# Substitutions in a minibinder against MaoC like domain protein

The target is MaoC like domain protein.

Target sequence: MTSPGLHVANPDGFWLDDLAVGMRFHSPVVLLREEDIIAFAEQFDPQTFHLSVTAARDSFFAGLAASGWHTAALSMKLLAQALPLATGIIGKGVEIEWPSPTRPNDELGVVARIDTITPSKSRPGRGSITVGYQTLNQNGDIRQRARITLIGWRRDVGAQAAAPGAESGEKAIKRGESR

Starting binder sequence: SSKYLSPKQIKKLEKTDDPELKRLFKELRKYEGKDPEKAEKVAKVLKNKLMLFLFEEGFRKSPNLFEEDEEEE

The predicted pose of the binder on its target:
């Protein structure tokens, strides 16, 4: 185990105690271009129907489509903009559906809502937050539906954890670097 | 057709009862093909407002956003 302190990624972001079930958020809009689709697929999901317009035409997708993982990655970027948690987005798990293929020239945005907030019984000041979110294009087509479980902390715990006194003397190196 | 809007966006704007969307769409048609600078400014505002309208539809149709529309209704 390394540092017990928490990193504050967004000083003006939301702490657990700033959130309530039913709160809504939305992101800016981003344009997804054909070249972006191909570049992502080359690195992360090199399927012919994500790489070649001609191959994609005859595929299940009936035209070039972004990898679902590309849609998920872009949706995470947009969610982080819509819901800047003070400690950053720290996911425990996510459920994802892709109801329709994401296409070149989609203008994508995310809408999100807090579904549940569950305080930890064993770790005071910490809790789990489930967030439902959807990624929509400029026509209202739903490209992704998702639900993510996040970890959040109350402000007082986070403020304490940001202090430099988070140095730990032993466990990081079992040899007990004496300090 | 339009340089700024998809055919689906145009169809939605033609059917809308939202007064602000109607006003902005009319304003875009006034400048498109005549004053590109004004048309572009109006189009950016219109597209932003339309996207916000679509977000609100999403909230109404799916209370937790992950479950599908019951409608089907």
């Amino acid at each position: 185990m390394t540092s017990p302190g928490l990193h504050v990624a967004n000083p003006d972001g939301f702490w657990l105690d700033d959130l309530a079930v039913g709160m809504r958020f939305h992101s800016p809009v981003v344009l997804l271009r054909e070249e972006d689709i191909i570049a992502f697929a080359e690195q992360f999901d090199p399927q012919t129907f994500h790489l070649s317009v001609t191959a994609a035409r005859d595929s299940f997708f009936a035209g070039l489509a972004a990898s679902g993982w590309h849609t998920a990655a872009l949706s995470m970027k947009l969610l982080a903009q819509a819901l800047p948690l003070a400690t950053g987005i720290i996911g425990k798990g996510v459920e994802i559906e892709w109801p329709s293929p994401t296409r070149p020239n989609d203008e994508l945005g995310v809408v999100a809502r807090i579904d549940t907030i569950t305080p930890s019984k064993s770790r005071p000041g910490r809790g789990s937050i489930t967030v439902g979110y959807q990624t929509l294009n400029q026509n209202g087509d739903i490209r992704q539906r998702a639900r993510i479980t996040l970890i959040g902390w109350r402000r007082d715990v986070g403020a304490q954890a940001a202090a430099p006194g988070a140095e730990s003397g032993e466990k990081a190196i079992k040899r007990g670097e004496s300090r | 057709s339009s340089k700024y809007l998809s055919p689906k966006q145009i169809k939605k704007l033609e059917k809308t009862d939202d007064p602000e969307l109607k006003r902005l769409f009319k304003e875009l048609r006034k400048y498109e093909g005549k004053d590109p600078e004004k048309a572009e400014k109006v189009a950016k505002v219109l597209k932003n407002k339309l996207m916000l309208f679509l977000f609100e539809e999403g909230f109404r149709k799916s209370p937790n956003l992950f479950e599908e529309d019951e409608e089907e209704e």

All structures and binding changes described here are computed predictions, not measurements.

## 1. N to Y at position 64

The first candidate substitutes N to Y at position 64 of the binder, and predicted binding is essentially unchanged. In its loop, N64 only grazes target R113, D115 and G132, and the tyrosine just brushes target E95 and R147. Elsewhere the binder gains contacts, including a hydrogen bond from Q9 to the backbone of target Q138, while its P63 and L65 lose some of their hold on target V111 to R113. These shifts may cancel out. The starting design remains the baseline, the best design so far.

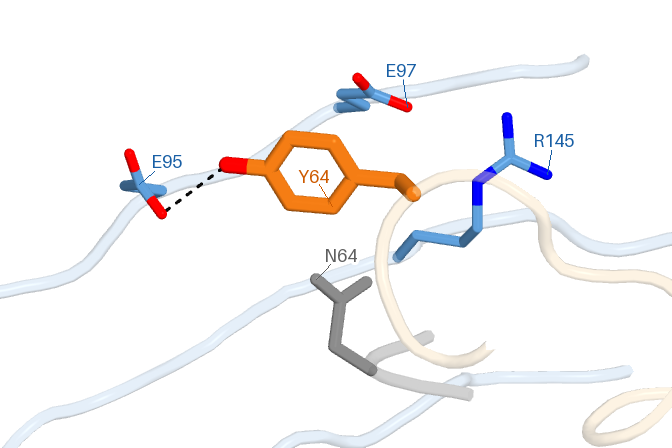
N to Y at position 64, with the old binder laid onto the new pose, the old side chain in gray, the new one in orange, and target E95, E97 and R145 in blue. In every panel, a dashed line is a polar contact in that particular model; the text goes by what most predictions agree on, which may be fewer bonds.

## 2. L to M at position 54

With L to M at position 54, in the binder's third helix, predicted binding stays about the same. Leucine rests against target G140, while the longer methionine also reaches Q138 and N139. Binder Q9 again bonds to the backbone of target Q138. The cost of ordering a flexible side chain may offset the wider contact, and the baseline keeps L54.

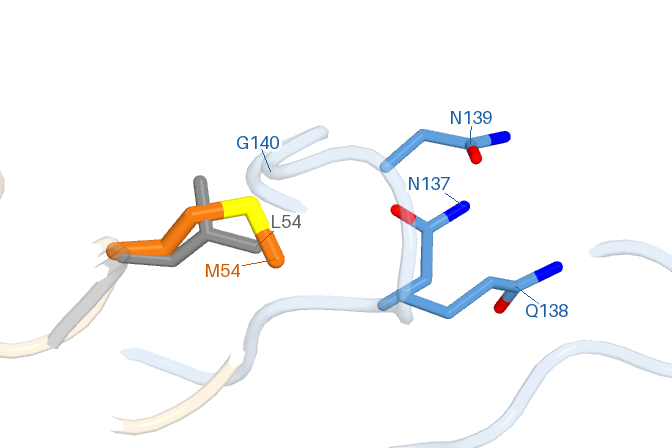
L to M at position 54, beside target N137, Q138, N139 and G140.

## 3. S to T at position 6

Substituting S to T at position 6 improves predicted binding. Both residues hydrogen-bond to target N139 from the loop before the binder's first helix. Binder Q9 gains its bond to the backbone of target Q138, but it did so in the earlier candidates without benefit, so the contacts do not settle the cause. Threonine's extra methyl group may help hold the hydroxyl in place. T6 joins the baseline.

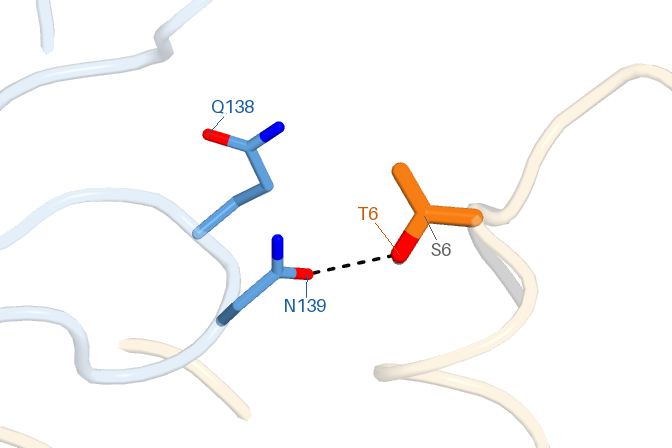
S to T at position 6, with target Q138 and N139.

## 4. K to R at position 47 and F to V at position 55

This candidate pairs K to R at position 47 with F to V at position 55, and predicted binding is reduced. Both sit in the third helix. Arginine preserves the salt bridge to target E107. Valine still touches target H26 and V111 but falls short of G109 and L136, which the phenyl ring covers. The lost packing is the likelier cause, although neither substitution is tested alone. Neither is kept.

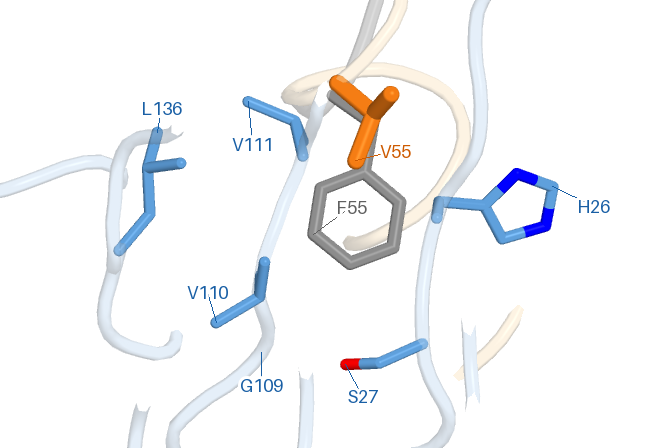
F to V at position 55, among target H26, G109, V111 and L136.

## 5. K to A at position 47

Changing K to A at position 47 reduces predicted binding. The long, positive lysine forms a salt bridge with target E107, whereas alanine makes no lasting contact with the target. Because this substitution comes alone, it suggests that the charge pair contributes. The baseline retains K47.

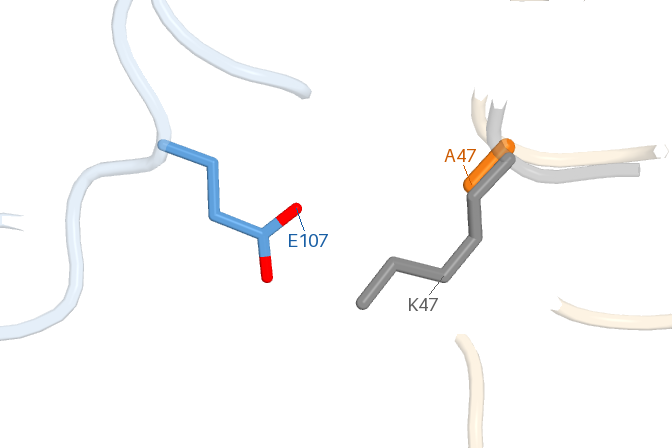
K to A at position 47, opposite target E107.

## 6. L to Q at position 54 and N to D at position 64

When L to Q at position 54 accompanies N to D at position 64, predicted binding is reduced. Glutamine trades leucine's packing against target G140 for a hydrogen bond to the backbone of Q138. Aspartate brings a negative charge close to target D115, and binder E68 loses its salt bridge with target R145.

New hydrogen bonds from binder K12 to target N139 and from binder S62 to target R113 evidently do not compensate. Charge repulsion and lost nonpolar packing are both plausible causes, and the pair is dropped.

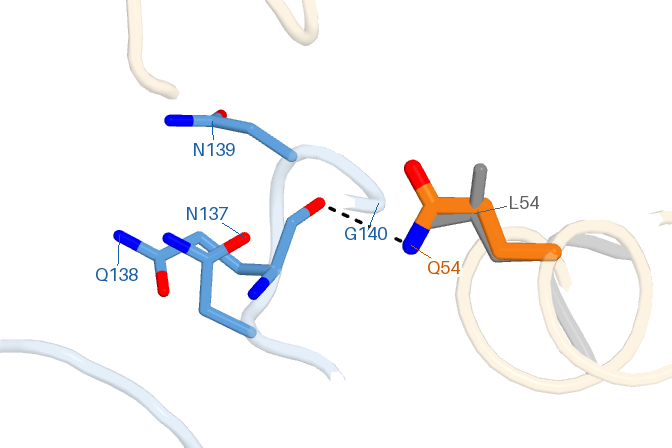
L to Q at position 54, next to target N137 through G140.

## 7. F to E at position 59

After F to E at position 59, predicted binding is greatly reduced. From the third helix, F59 lies against R24 and V111 on the target's strands. The candidate has no reliably predicted bound arrangement, so its new contacts cannot be read. A charged carboxylate is probably a poor replacement for a ring that covers nonpolar surface, even with an arginine nearby. F59 stays.

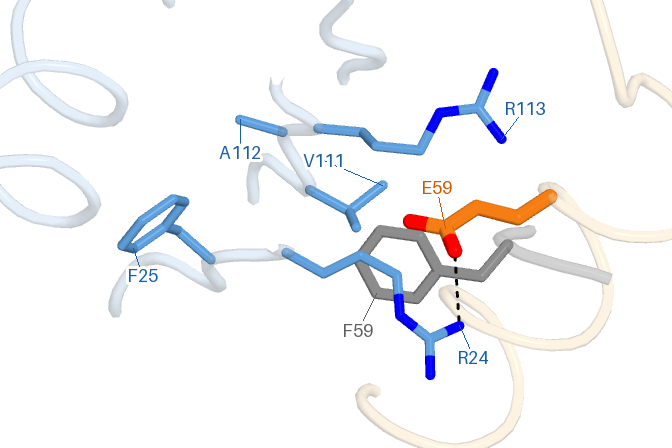
F to E at position 59, with target R24, V111 and A112.

## 8. K to I at position 8 and L to R at position 54

Combining K to I at position 8 with L to R at position 54 sharply reduces predicted binding. In the baseline, K8 in the first helix leans on target N139, and L54 meets the same target loop at G140. The candidate cannot be placed on the target with confidence. Removing a charge at one site and adding a bulky one at the other may disturb the fit around this loop, but the effects cannot be separated. The baseline stands.

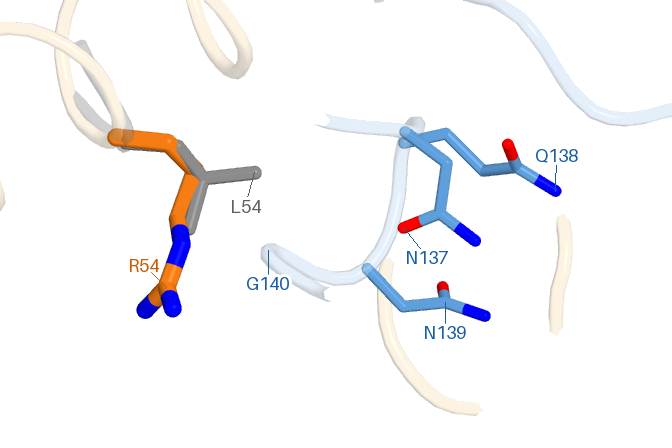
L to R at position 54, shown with target N137 through G140.

## 9. L to I at position 54

The next substitution is L to I at position 54, and predicted binding is improved. Where leucine touches target G140, isoleucine packs against L136, Q138 and N139, although binder F55 gives up its own contact with target L136. Methionine also reaches Q138 and N139 without benefit, so the gain may come from the nonpolar contact with L136 or from isoleucine's stiffer, branched shape. I54 is carried forward alongside T6.

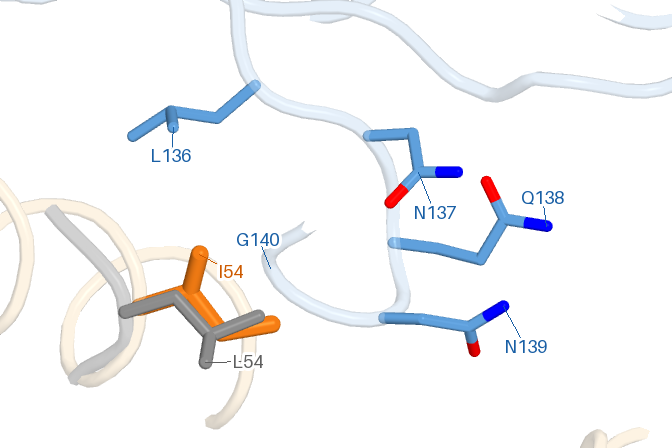
L to I at position 54, with target L136 through G140.

## 10. L to P at position 52 and F to A at position 59

Together, L to P at position 52 and F to A at position 59 leave predicted binding greatly reduced. In the baseline, L52 contacts target H26, and F59 covers target R24, V111 and A112. No dependable pose emerges for the candidate. Proline tends to break a helix and alanine removes the aromatic ring, so either could be responsible. Both are discarded.

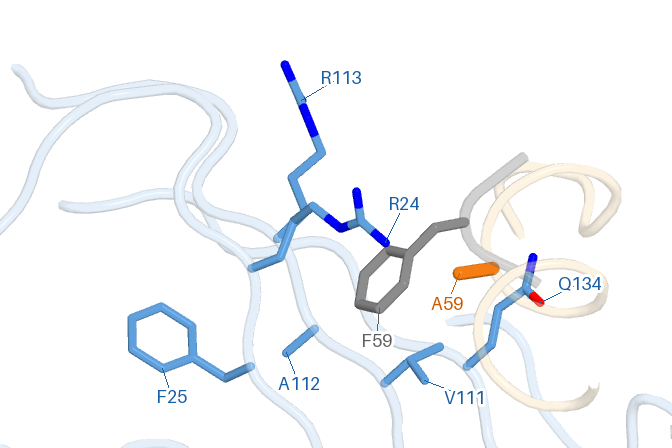
F to A at position 59, with the candidate laid onto the earlier design's pose near target R24, V111 and A112.

## 11. T to N at position 6 and L to Y at position 65

This candidate carries T to N at position 6 and L to Y at position 65, and its predicted binding is much reduced. Asparagine keeps the hydrogen bond to target N139. In the binder's tail loop, L65 nestles against target V111 to R113 and G132 to Q134, with a backbone hydrogen bond to Q134. Tyrosine leaves that site for target R147, and neighbouring binder F66 loses target E95, E97 and R145.

The larger, more polar ring probably does not fit the leucine's site, though an effect of position 6 cannot be excluded. The baseline keeps T6 and L65.

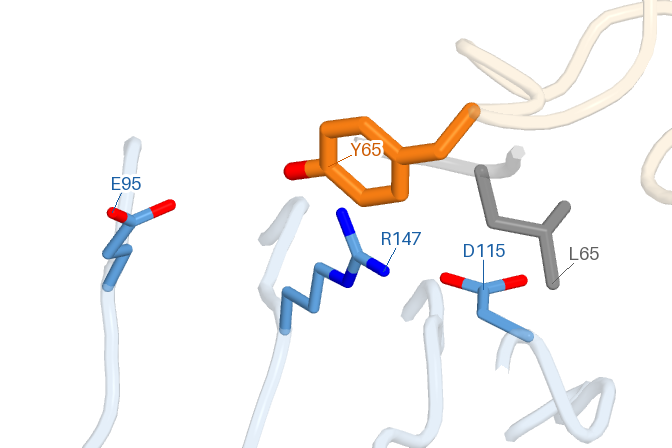
L to Y at position 65, with the old binder laid onto the new pose near target E95, D115 and R147.

## 12. M to F at position 51

With M to F at position 51, predicted binding is reduced. This third-helix methionine fits against target V29, L136 and N137. Phenylalanine keeps V29 and N137 but exchanges the nonpolar L136 for the polar E107 and Q138. A rigid ring may follow this surface less well than a flexible chain, and M51 remains.

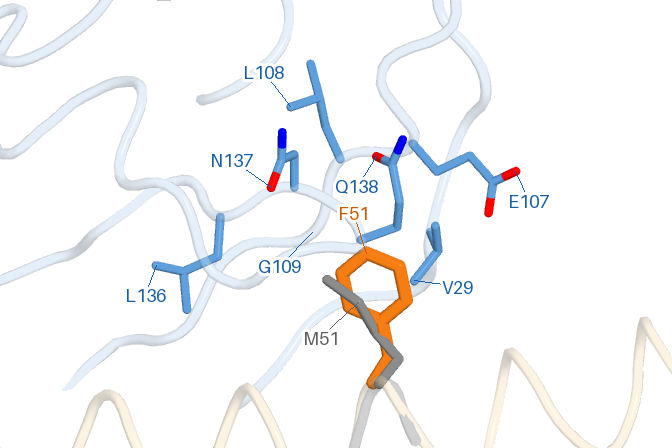
M to F at position 51, among target V29, E107, L136, N137 and Q138.

## 13. K to N at position 8 and P to E at position 63

Substituting K to N at position 8 along with P to E at position 63 strongly reduces predicted binding. Asparagine still touches target N139 but lacks the salt bridge that K8 makes with target D141 in the current baseline. In the tail, glutamate rests on target R113 without the backbone hydrogen bond that P63 makes, and binder L65 loses contact with target V111 to R113. Both the missing charge pair and a looser loop may contribute. Neither substitution is retained.

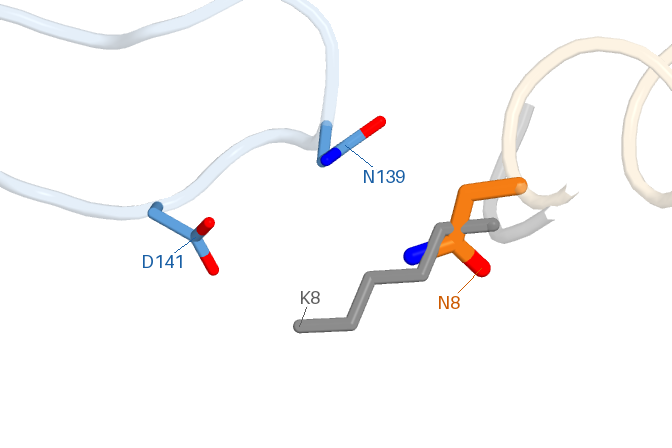
K to N at position 8, with target N139 and D141.

## 14. G to V at position 58 and D to P at position 69

For G to V at position 58 together with D to P at position 69, predicted binding is improved. Glycine in the third helix hardly reaches target L136, whereas valine packs against it. Binder F55 regains L136 too, while binder I54 loses target L136 and Q138.

Position 69 in the tail has no persistent target contact before or after. Added nonpolar packing is the visible explanation, but proline could also help by stiffening the tail, so neither can take sole credit. Both enter the baseline.

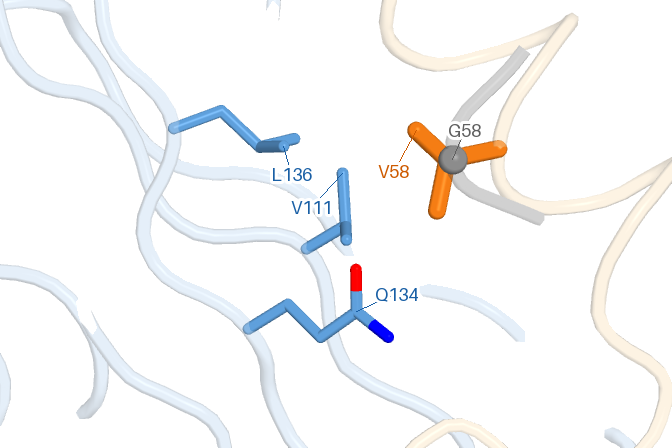
G to V at position 58, near target V111, Q134 and L136.

## 15. Q to Y at position 9

Changing Q to Y at position 9 greatly reduces predicted binding. Either side chain touches target Q138 from the first helix, and the losses appear elsewhere. Binder T6 loses its hydrogen bond to target N139, K8 its salt bridge to target D141, and L65 its contact with target Y133. The bulky ring may shift the binder enough to disturb even distant contacts. Q9 is kept.

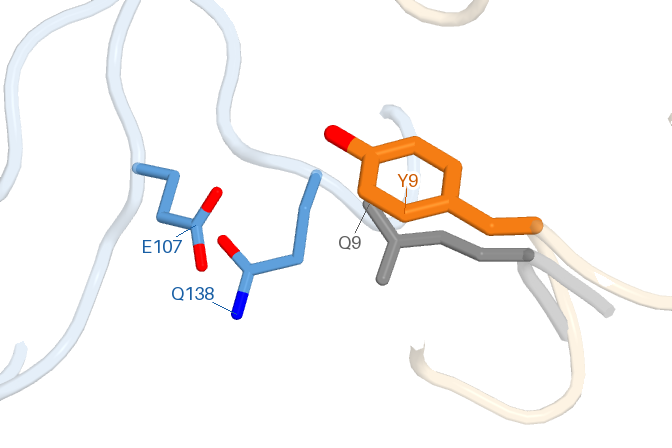
Q to Y at position 9, with the old binder laid onto the new pose near target E107 and Q138.

## The final design

The best design overall is candidate 14, which carries S to T at position 6, L to I at position 54, G to V at position 58 and D to P at position 69. Its predicted binding is greatly improved over the start, and its interface is modelled with confidence.

Final binder sequence: SSKYLTPKQIKKLEKTDDPELKRLFKELRKYEGKDPEKAEKVAKVLKNKLMLFIFEEVFRKSPNLFEEPEEEE

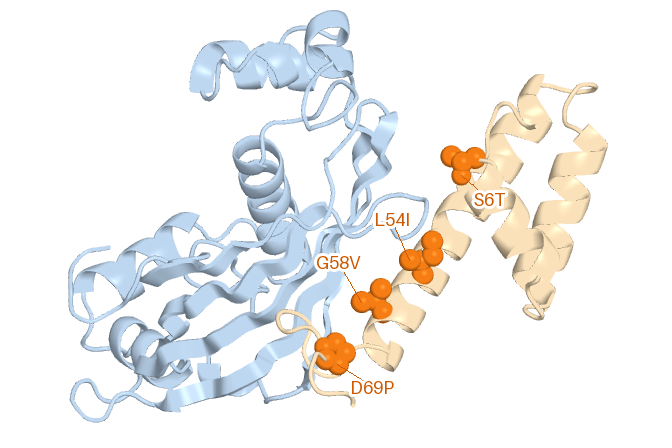
The whole final complex, with the target in pale blue, the binder in pale orange and the side chains that differ from the start as orange spheres.

## What this target wants from a binder

The predictions favor a nonpolar helix face over the target surface around V111 and L136. That face has a flexible M51, aromatic F55 and F59, and compact, branched I54 and V58, the last tested only alongside P69. Complementary charges flank it, with binder K47 meeting target E107 and binder E56 meeting target R24.

At the target loop from Q138 to D141, the favored binder residues are polar: a small hydrogen-bonding T6, a positive K8 and a slender Q9. In the tail, the predictions favor P63 with its backbone bond to target R113 and a leucine-sized side chain at position 65 against the target's strands. Binder F66 and E68 add packing and a salt bridge at target R145, though neither is varied here.

The predictions argue against aromatic rings at positions 9 and 51, removing the positive charge at 47, and putting an acid at 59. Less directly, the paired substitutions caution against shrinking F55 or F59, enlarging L65, replacing K8 or P63, placing polar or charged residues at 54, setting an acid near target D115, and introducing proline into the third helix.